# A minibinder against a winged helix-turn-helix protein

The starting design was a 65-residue minibinder with two helices and a short strand, set against a winged helix-turn-helix domain-containing protein from Edaphovirga cremea. All structures and binding effects here are model predictions, and experiments might show otherwise.

Target sequence: MNNIEEFGFLIGDDVCVNVKQRTIVRISLDSSVKNYTFSAAMLTDTSMNLLVYLLKNANDNLVTKEELLQNIWDAHNLRSSNQRLWQVIKELKAKLAVIAVPDEFLNTSRGQGYIIPRQQIRTLYFG

Starting design: QKEKSPKELLRELYELLRIMRKTKSKKENERAYREFLEVEEKLLDIARKEYGGDFFITFQVDPPQ

Modelled complex:
Amino acid sequence: MNNIEEFGFLIGDDVCVNVKQRTIVRISLDSSVKNYTFSAAMLTDTSMNLLVYLLKNANDNLVTKEELLQNIWDAHNLRSSNQRLWQVIKELKAKLAVIAVPDEFLNTSRGQGYIIPRQQIRTLYFG
Amino acid sequence: QKEKSPKELLRELYELLRIMRKTKSKKENERAYREFLEVEEKLLDIARKEYGGDFFITFQVDPPQ
């Protein structure tokens, strides 16, 4: 299926999210140690939907567990549960770790929800 | 027609990323992103043949002149 407009996200300086291909990549140059790095991880549909929702809604804004259950599962006619949310969050964090995104990128507020502390996030469109 | 090395592809990705990060032009952003996706696909294809899954690779950079 081809979209008229395909989009992604640029997170900060070096992380690019490709929504359609369900990939996240990090590309950086650390001039102090003279290294280019390239890393990539593939997400499941649910993990990508979660990431996209968080990028759109949780930038310096707490998104509650209930909001995620409603928007990631219930709105897509999927059965939701706290266990499924926790598992998908865990999977997403593991994938972010593969591409060396710092742990503080996605903070957990115990019992309440999730927040991306202030971050530059830009939407990318395929023209 | 020589195939570009993974290091060359990575340098191209980095430069395109810099353009996408800095440009205020929507048209330039869209063009750079299109080129980024093409180069990215080439590098991912090479890496999948080597590793098959998620990966993390590092290339040494020559010092600037």

The binder's helices lay across the target's strands, covering target Val25, Ile27, Tyr36 and Phe38 and reaching target Leu124 to Gly127. Its own strand paired backbone to backbone with target Lys34 to Ala40.

Each step mutated the parent, meaning the best design so far, and was judged against it. Residues not marked as the target's belong to the binder.

## The loop before the strand and the first helix

Step 1, Arg34 to Lys with Asp54 to Ser, was predicted to be damaging. Arg34 had rested on target Phe126 and hydrogen-bonded to the backbone of target Gly127, whereas lysine found no lasting contact. Asp54 had touched target Ala41, hydrogen-bonded to the backbone of target Met42 and formed a salt bridge with target Lys95. Serine only grazed that site. Either loss could have been responsible.

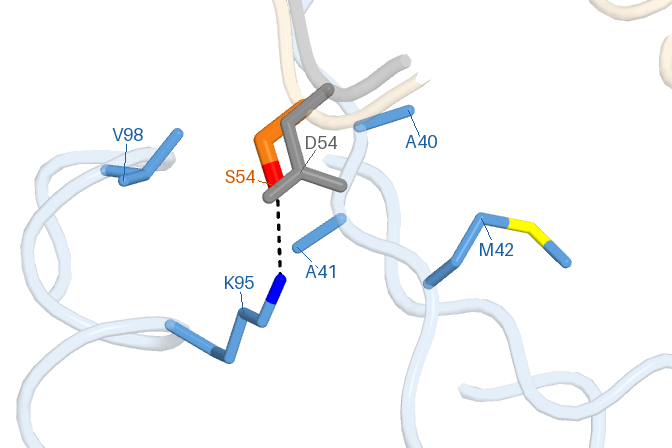
Asp54 to Ser near target Ala41, Met42 and Lys95, with the old side chain gray, the new one orange and target residues blue. These views use one predicted model apiece and draw its polar contacts as dashes; the text goes by what most predictions agree on, which may be fewer bonds.

Step 2 combined Arg21 to Val with Val61 to Ala, was superior by the score and became the parent. Valine gave up arginine's hydrogen bond to target Asp13 but stayed against that residue, and a backbone hydrogen bond to target Arg122 appeared. Ala61 kept the backbone pairing with target Lys34 while leaving target Asn35. Smaller side chains may have eased the fit, though neither mutation was tested alone.

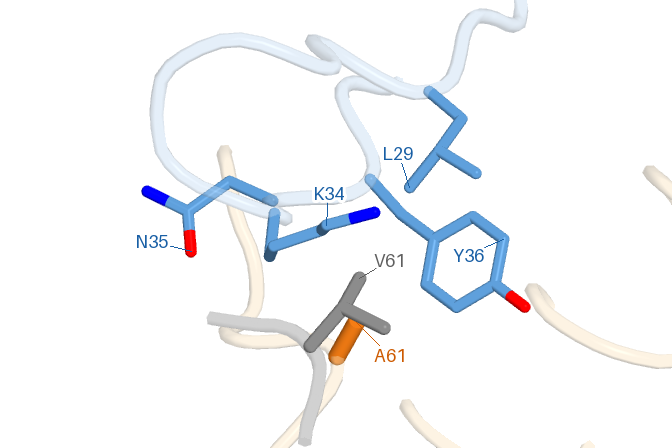
Val61 to Ala beside target Lys34, Asn35 and Tyr36.

With Val21 to Met in step 3, the design was predicted to bind more weakly. Methionine still touched target Asp13, but the bond to target Arg122 disappeared. Arginine had lacked it too, suggesting that a compact residue lets the backbone approach.

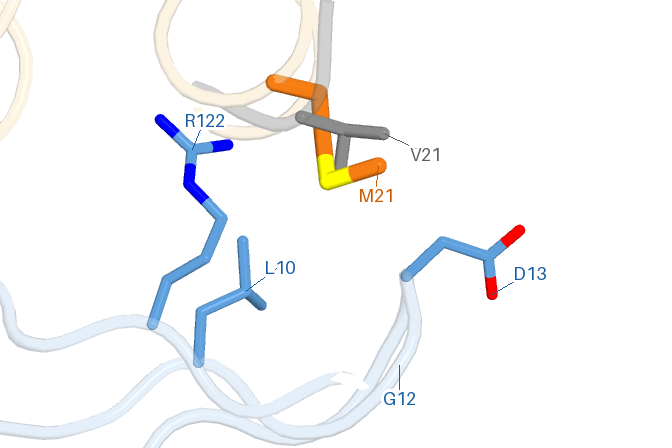
Val21 to Met near target Asp13 and Arg122.

Step 4, Asp54 to Asn, was inferior by the score. Asparagine has nearly aspartate's shape without its charge, and it lost the salt bridge to target Lys95 and merely brushed target Met42. The strand also slipped, with Phe55 no longer pairing with target Ala40. The acid probably held this end in place.

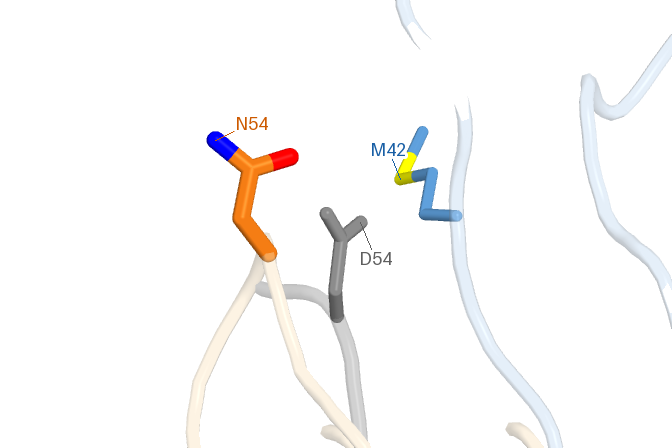
Asp54 to Asn near target Met42, with the old binder laid onto the new pose.

## The helical face and the start of the strand

Phe36 to Val, in step 5, was predicted to be severely damaging. The ring had reached from the second helix to target Cys16 and Ile27, and with valine the binder could not be placed confidently. The shorter side chain plausibly left a cavity in this nonpolar patch.

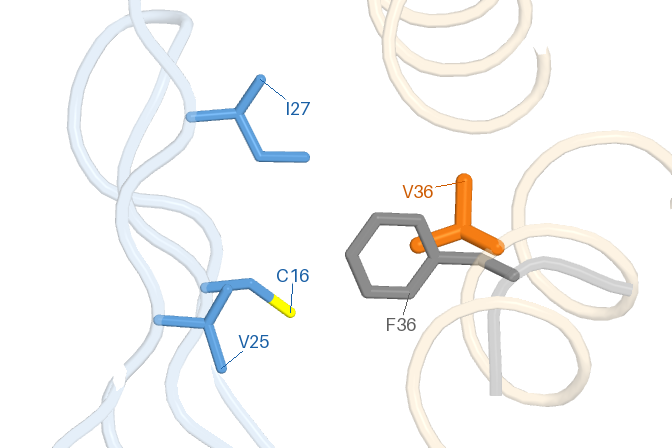
Phe36 to Val by target Cys16, Val25 and Ile27.

Step 6 paired Asp54 to Gln with Phe55 to Leu and was predicted to weaken binding. Glutamine made no stable contact. Phe55 had covered target Phe38 to Ala40 and paired with the latter's backbone, while leucine lay against target Met42 instead. The missing acid echoed step 4, but leucine's share could not be separated.

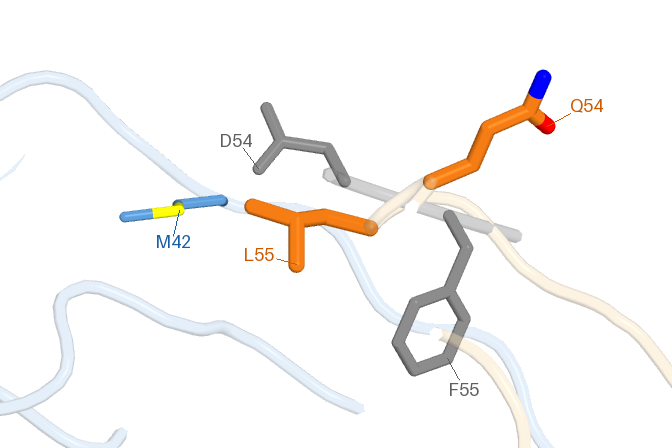
Asp54 to Gln and Phe55 to Leu near target Met42, with the old binder laid onto the new pose.

After Arg18 to Ala in step 7, the design was predicted to bind much more weakly. In the parent, Arg18 held target Asp13 through a salt bridge and a hydrogen bond to its backbone, and alanine could offer neither. Distant Asp54 also let go of target Ala41 and Met42, so the arginine may have helped orient the whole binder.

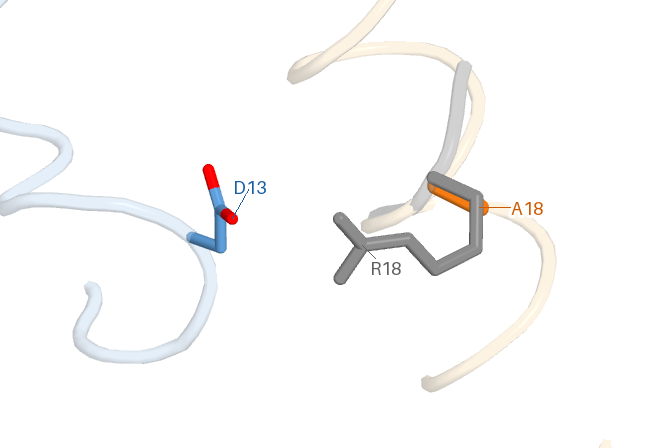
Arg18 to Ala next to target Asp13.

## The paired strand and the second helix

Step 8, Phe56 to Ser, was predicted to be advantageous and was carried forward. The ring had lain over target Thr37 and Ser39. Serine hydrogen-bonded to target Ser39, and Thr58 exchanged simple packing for a hydrogen bond with target Thr37. This hydroxyl-bearing face of the target strand apparently suited a small polar partner.

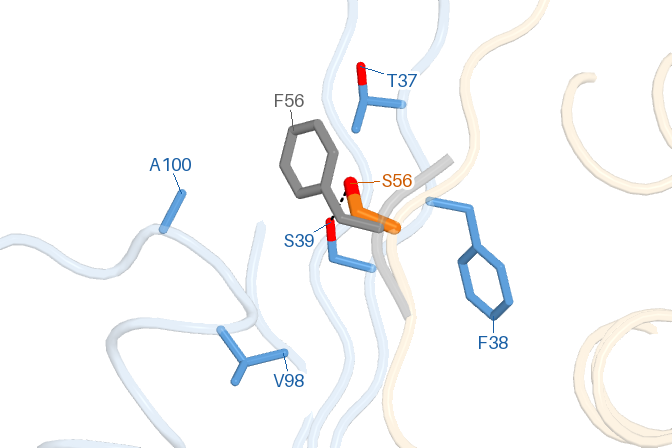
Phe56 to Ser opposite target Thr37 and Ser39.

Glu40 to Leu and Phe59 to Thr, made together in step 9, were superior by the score and gave the next parent. Leucine kept glutamate's contact with target Val25 and added target Phe38, replacing a charge on a hydrophobic surface. Threonine, which favors strands, preserved the backbone pairing with target Tyr36. Arg18 also gained a salt bridge to target Asp14. Either mutation, or both, could have supplied the benefit.

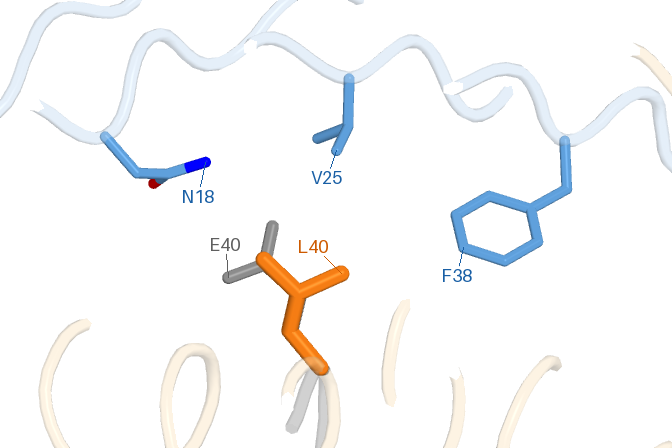
Glu40 to Leu near target Asn18, Val25 and Phe38.

Step 10, Tyr33 to Phe with Pro63 to Ala, was predicted to be tolerated, with little change, and the parent stayed. Removing the hydroxyl cost a hydrogen bond to target Asn18. The ring left target Gly8 and Cys16 but remained on target Phe7 and Leu124 and added target Tyr125. Neither residue at position 63 engaged the target steadily.

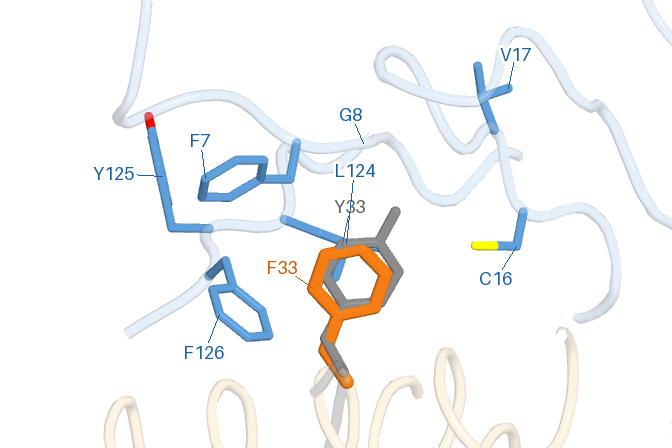
Tyr33 to Phe among target Phe7, Leu124 and Tyr125.

## The surface around target Phe38

In step 11, Phe55 to Asp was predicted to be damaging. The ring's packing on target Phe38 to Ala40 vanished, and the new aspartate took up a salt bridge with target Lys95 and backbone pairing with target Met42. Ile57 now paired with target Ala40 rather than target Phe38, a two-residue shift in register. The new polar contacts apparently did not repay the loss.

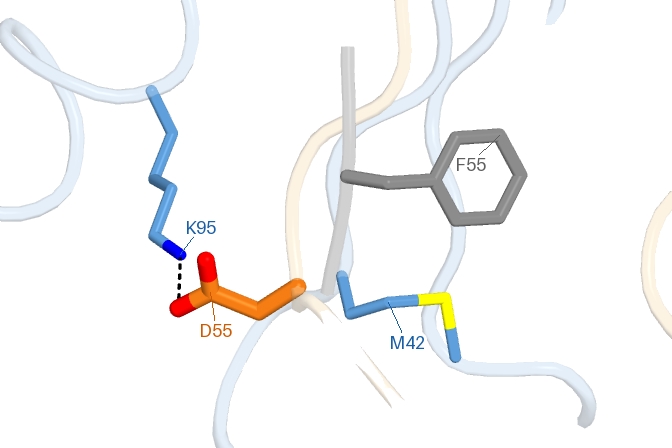
Phe55 to Asp near target Met42 and Lys95, with the old binder laid onto the new pose.

Step 12 repeated Phe55 to Asp alongside Pro63 to Ala and was far inferior by the score. The strand shifted again, Asp54 lost its salt bridge, and Ala63 moved onto target Lys34 and Tyr36, the site Ala61 held in the parent. The contacts did not clearly explain the steeper fall.

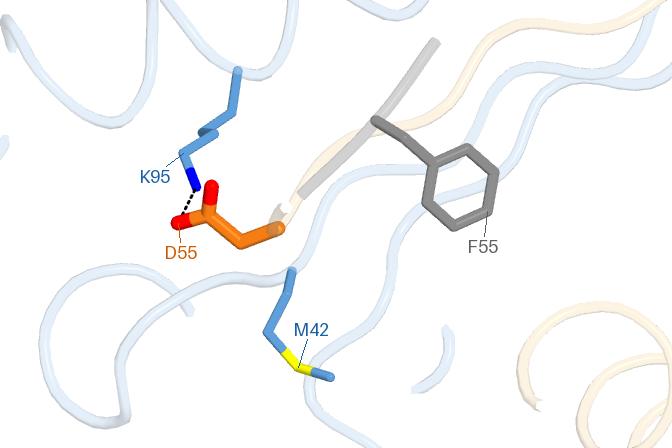
Phe55 to Asp by target Met42 and Lys95, with the old binder laid onto this step's pose.

Leu10 to Ile with Phe55 to Ser, in step 13, was predicted to bind more weakly. Isoleucine retained leucine's contacts with target Tyr36 and Phe38. Serine kept the backbone pairing with target Ala40 but none of the ring's packing, making it the likelier cause, although it was not isolated.

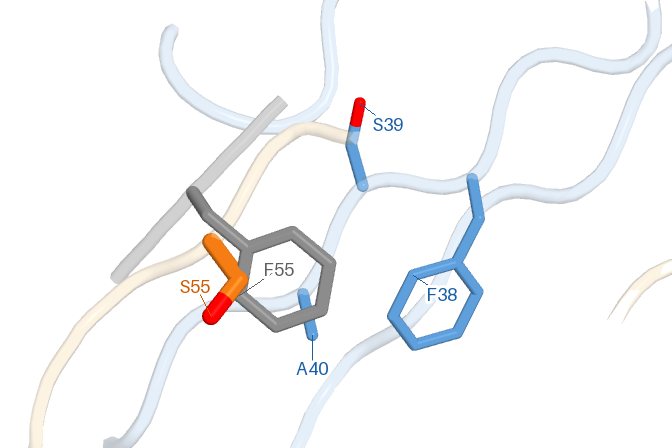
Phe55 to Ser beside target Phe38, Ser39 and Ala40.

## The helices and the adjoining loop

Step 14 made Tyr33 to Phe alone, which was about level by the score and was not kept. The bond to target Asn18 again disappeared while the ring stayed on target Phe7, Gly8 and Leu124, suggesting that the hydroxyl was dispensable.

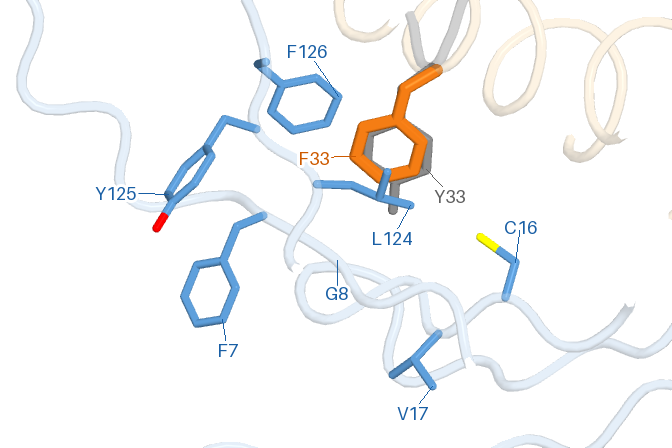
Tyr33 to Phe near target Phe7, Gly8, Leu124 and Tyr125.

Glu30 to Ser, in step 15, was predicted to be tolerated without improving on the parent. Packing against target Tyr125 gave way to hydrogen bonds with the backbone of target Tyr125 and Gly127. At this edge of the interface, the exchange seemed to be an even one.

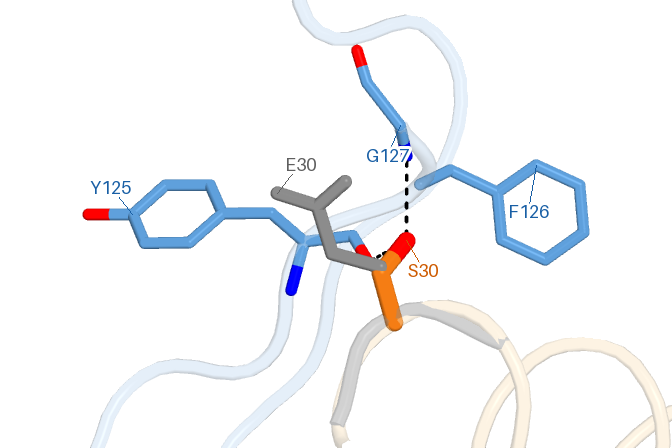
Glu30 to Ser alongside target Tyr125 to Gly127.

Step 16, Tyr14 to Phe with Asp54 to Tyr, was predicted to be highly damaging. No reliable binding pose emerged. Tyr14 had lain across target Ile27 to Leu29 and Tyr36, and lost only a hydroxyl, whereas position 54 traded its acid for a bulky ring. Step 4 pointed suspicion at the latter, without clearing the former.

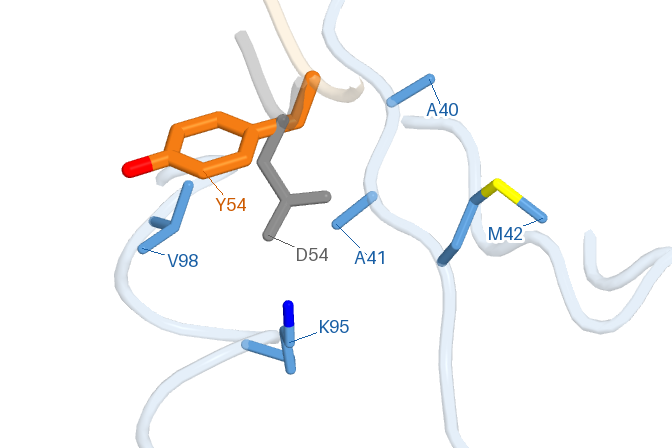
Asp54 to Tyr near target Ala41, Met42 and Lys95.

With Leu17 to Ser and Leu44 to Phe in step 17, the design was predicted to bind far more weakly. Leu17 had sat against target Asp14 and Ile27, and serine scarcely reached the latter. Phe44 packed against target Thr23, Val25, Phe38 and Ala40, a surface leucine had only skimmed, yet Arg18 lost its salt bridge to target Asp14. A gap at 17, crowding at 44, or both may have unsettled the helices.

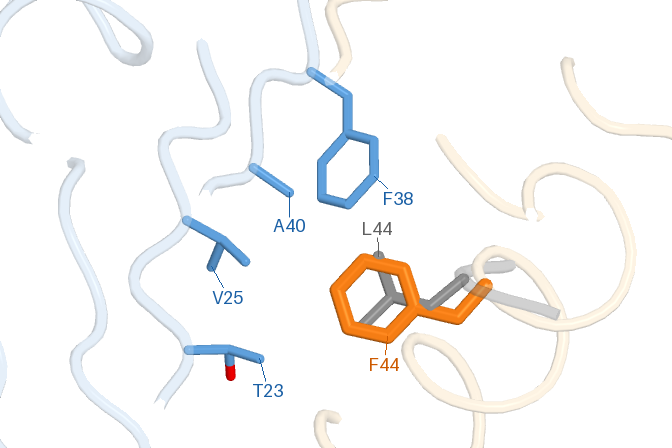
Leu44 to Phe against target Thr23, Val25, Phe38 and Ala40.

## The whole interface

The best design came from step 9 and carried Arg21 to Val, Glu40 to Leu, Phe56 to Ser, Phe59 to Thr and Val61 to Ala. It was far superior to the start by the score, with a confidently predicted interface.

Final design: QKEKSPKELLRELYELLRIMVKTKSKKENERAYREFLEVLEKLLDIARKEYGGDFSITTQADPPQ

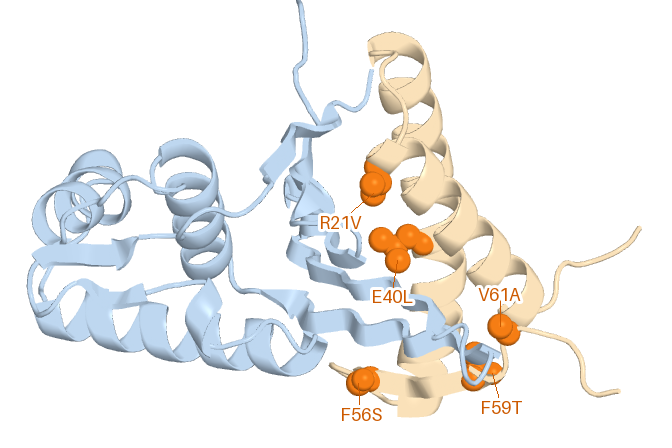
The final complex, with the target pale blue, the binder pale orange and side chains that differ from the start as orange spheres.

The predictions favor a nonpolar helical face over target Cys16, Val25, Ile27 and Phe38, with a large ring at 36. Leucines at 17 and 40 fit this picture, though both were varied only in paired mutations. Charged anchors are favored on either side: Arg18 toward target Asp13 and Asp14, and Asp54 toward target Lys95.

Along the strand, the predictions favor pairing in register with target Lys34 to Ala40, phenylalanine at 55 and a small hydroxyl-bearing residue at 56. Compact valine is preferred to methionine at 21, while 33 accepts tyrosine or phenylalanine and 30 accepts glutamate or serine. The changes to avoid are shrinking Phe36, removing either charged anchor, and trading the ring at 55 for a polar residue, even one that gains a salt bridge.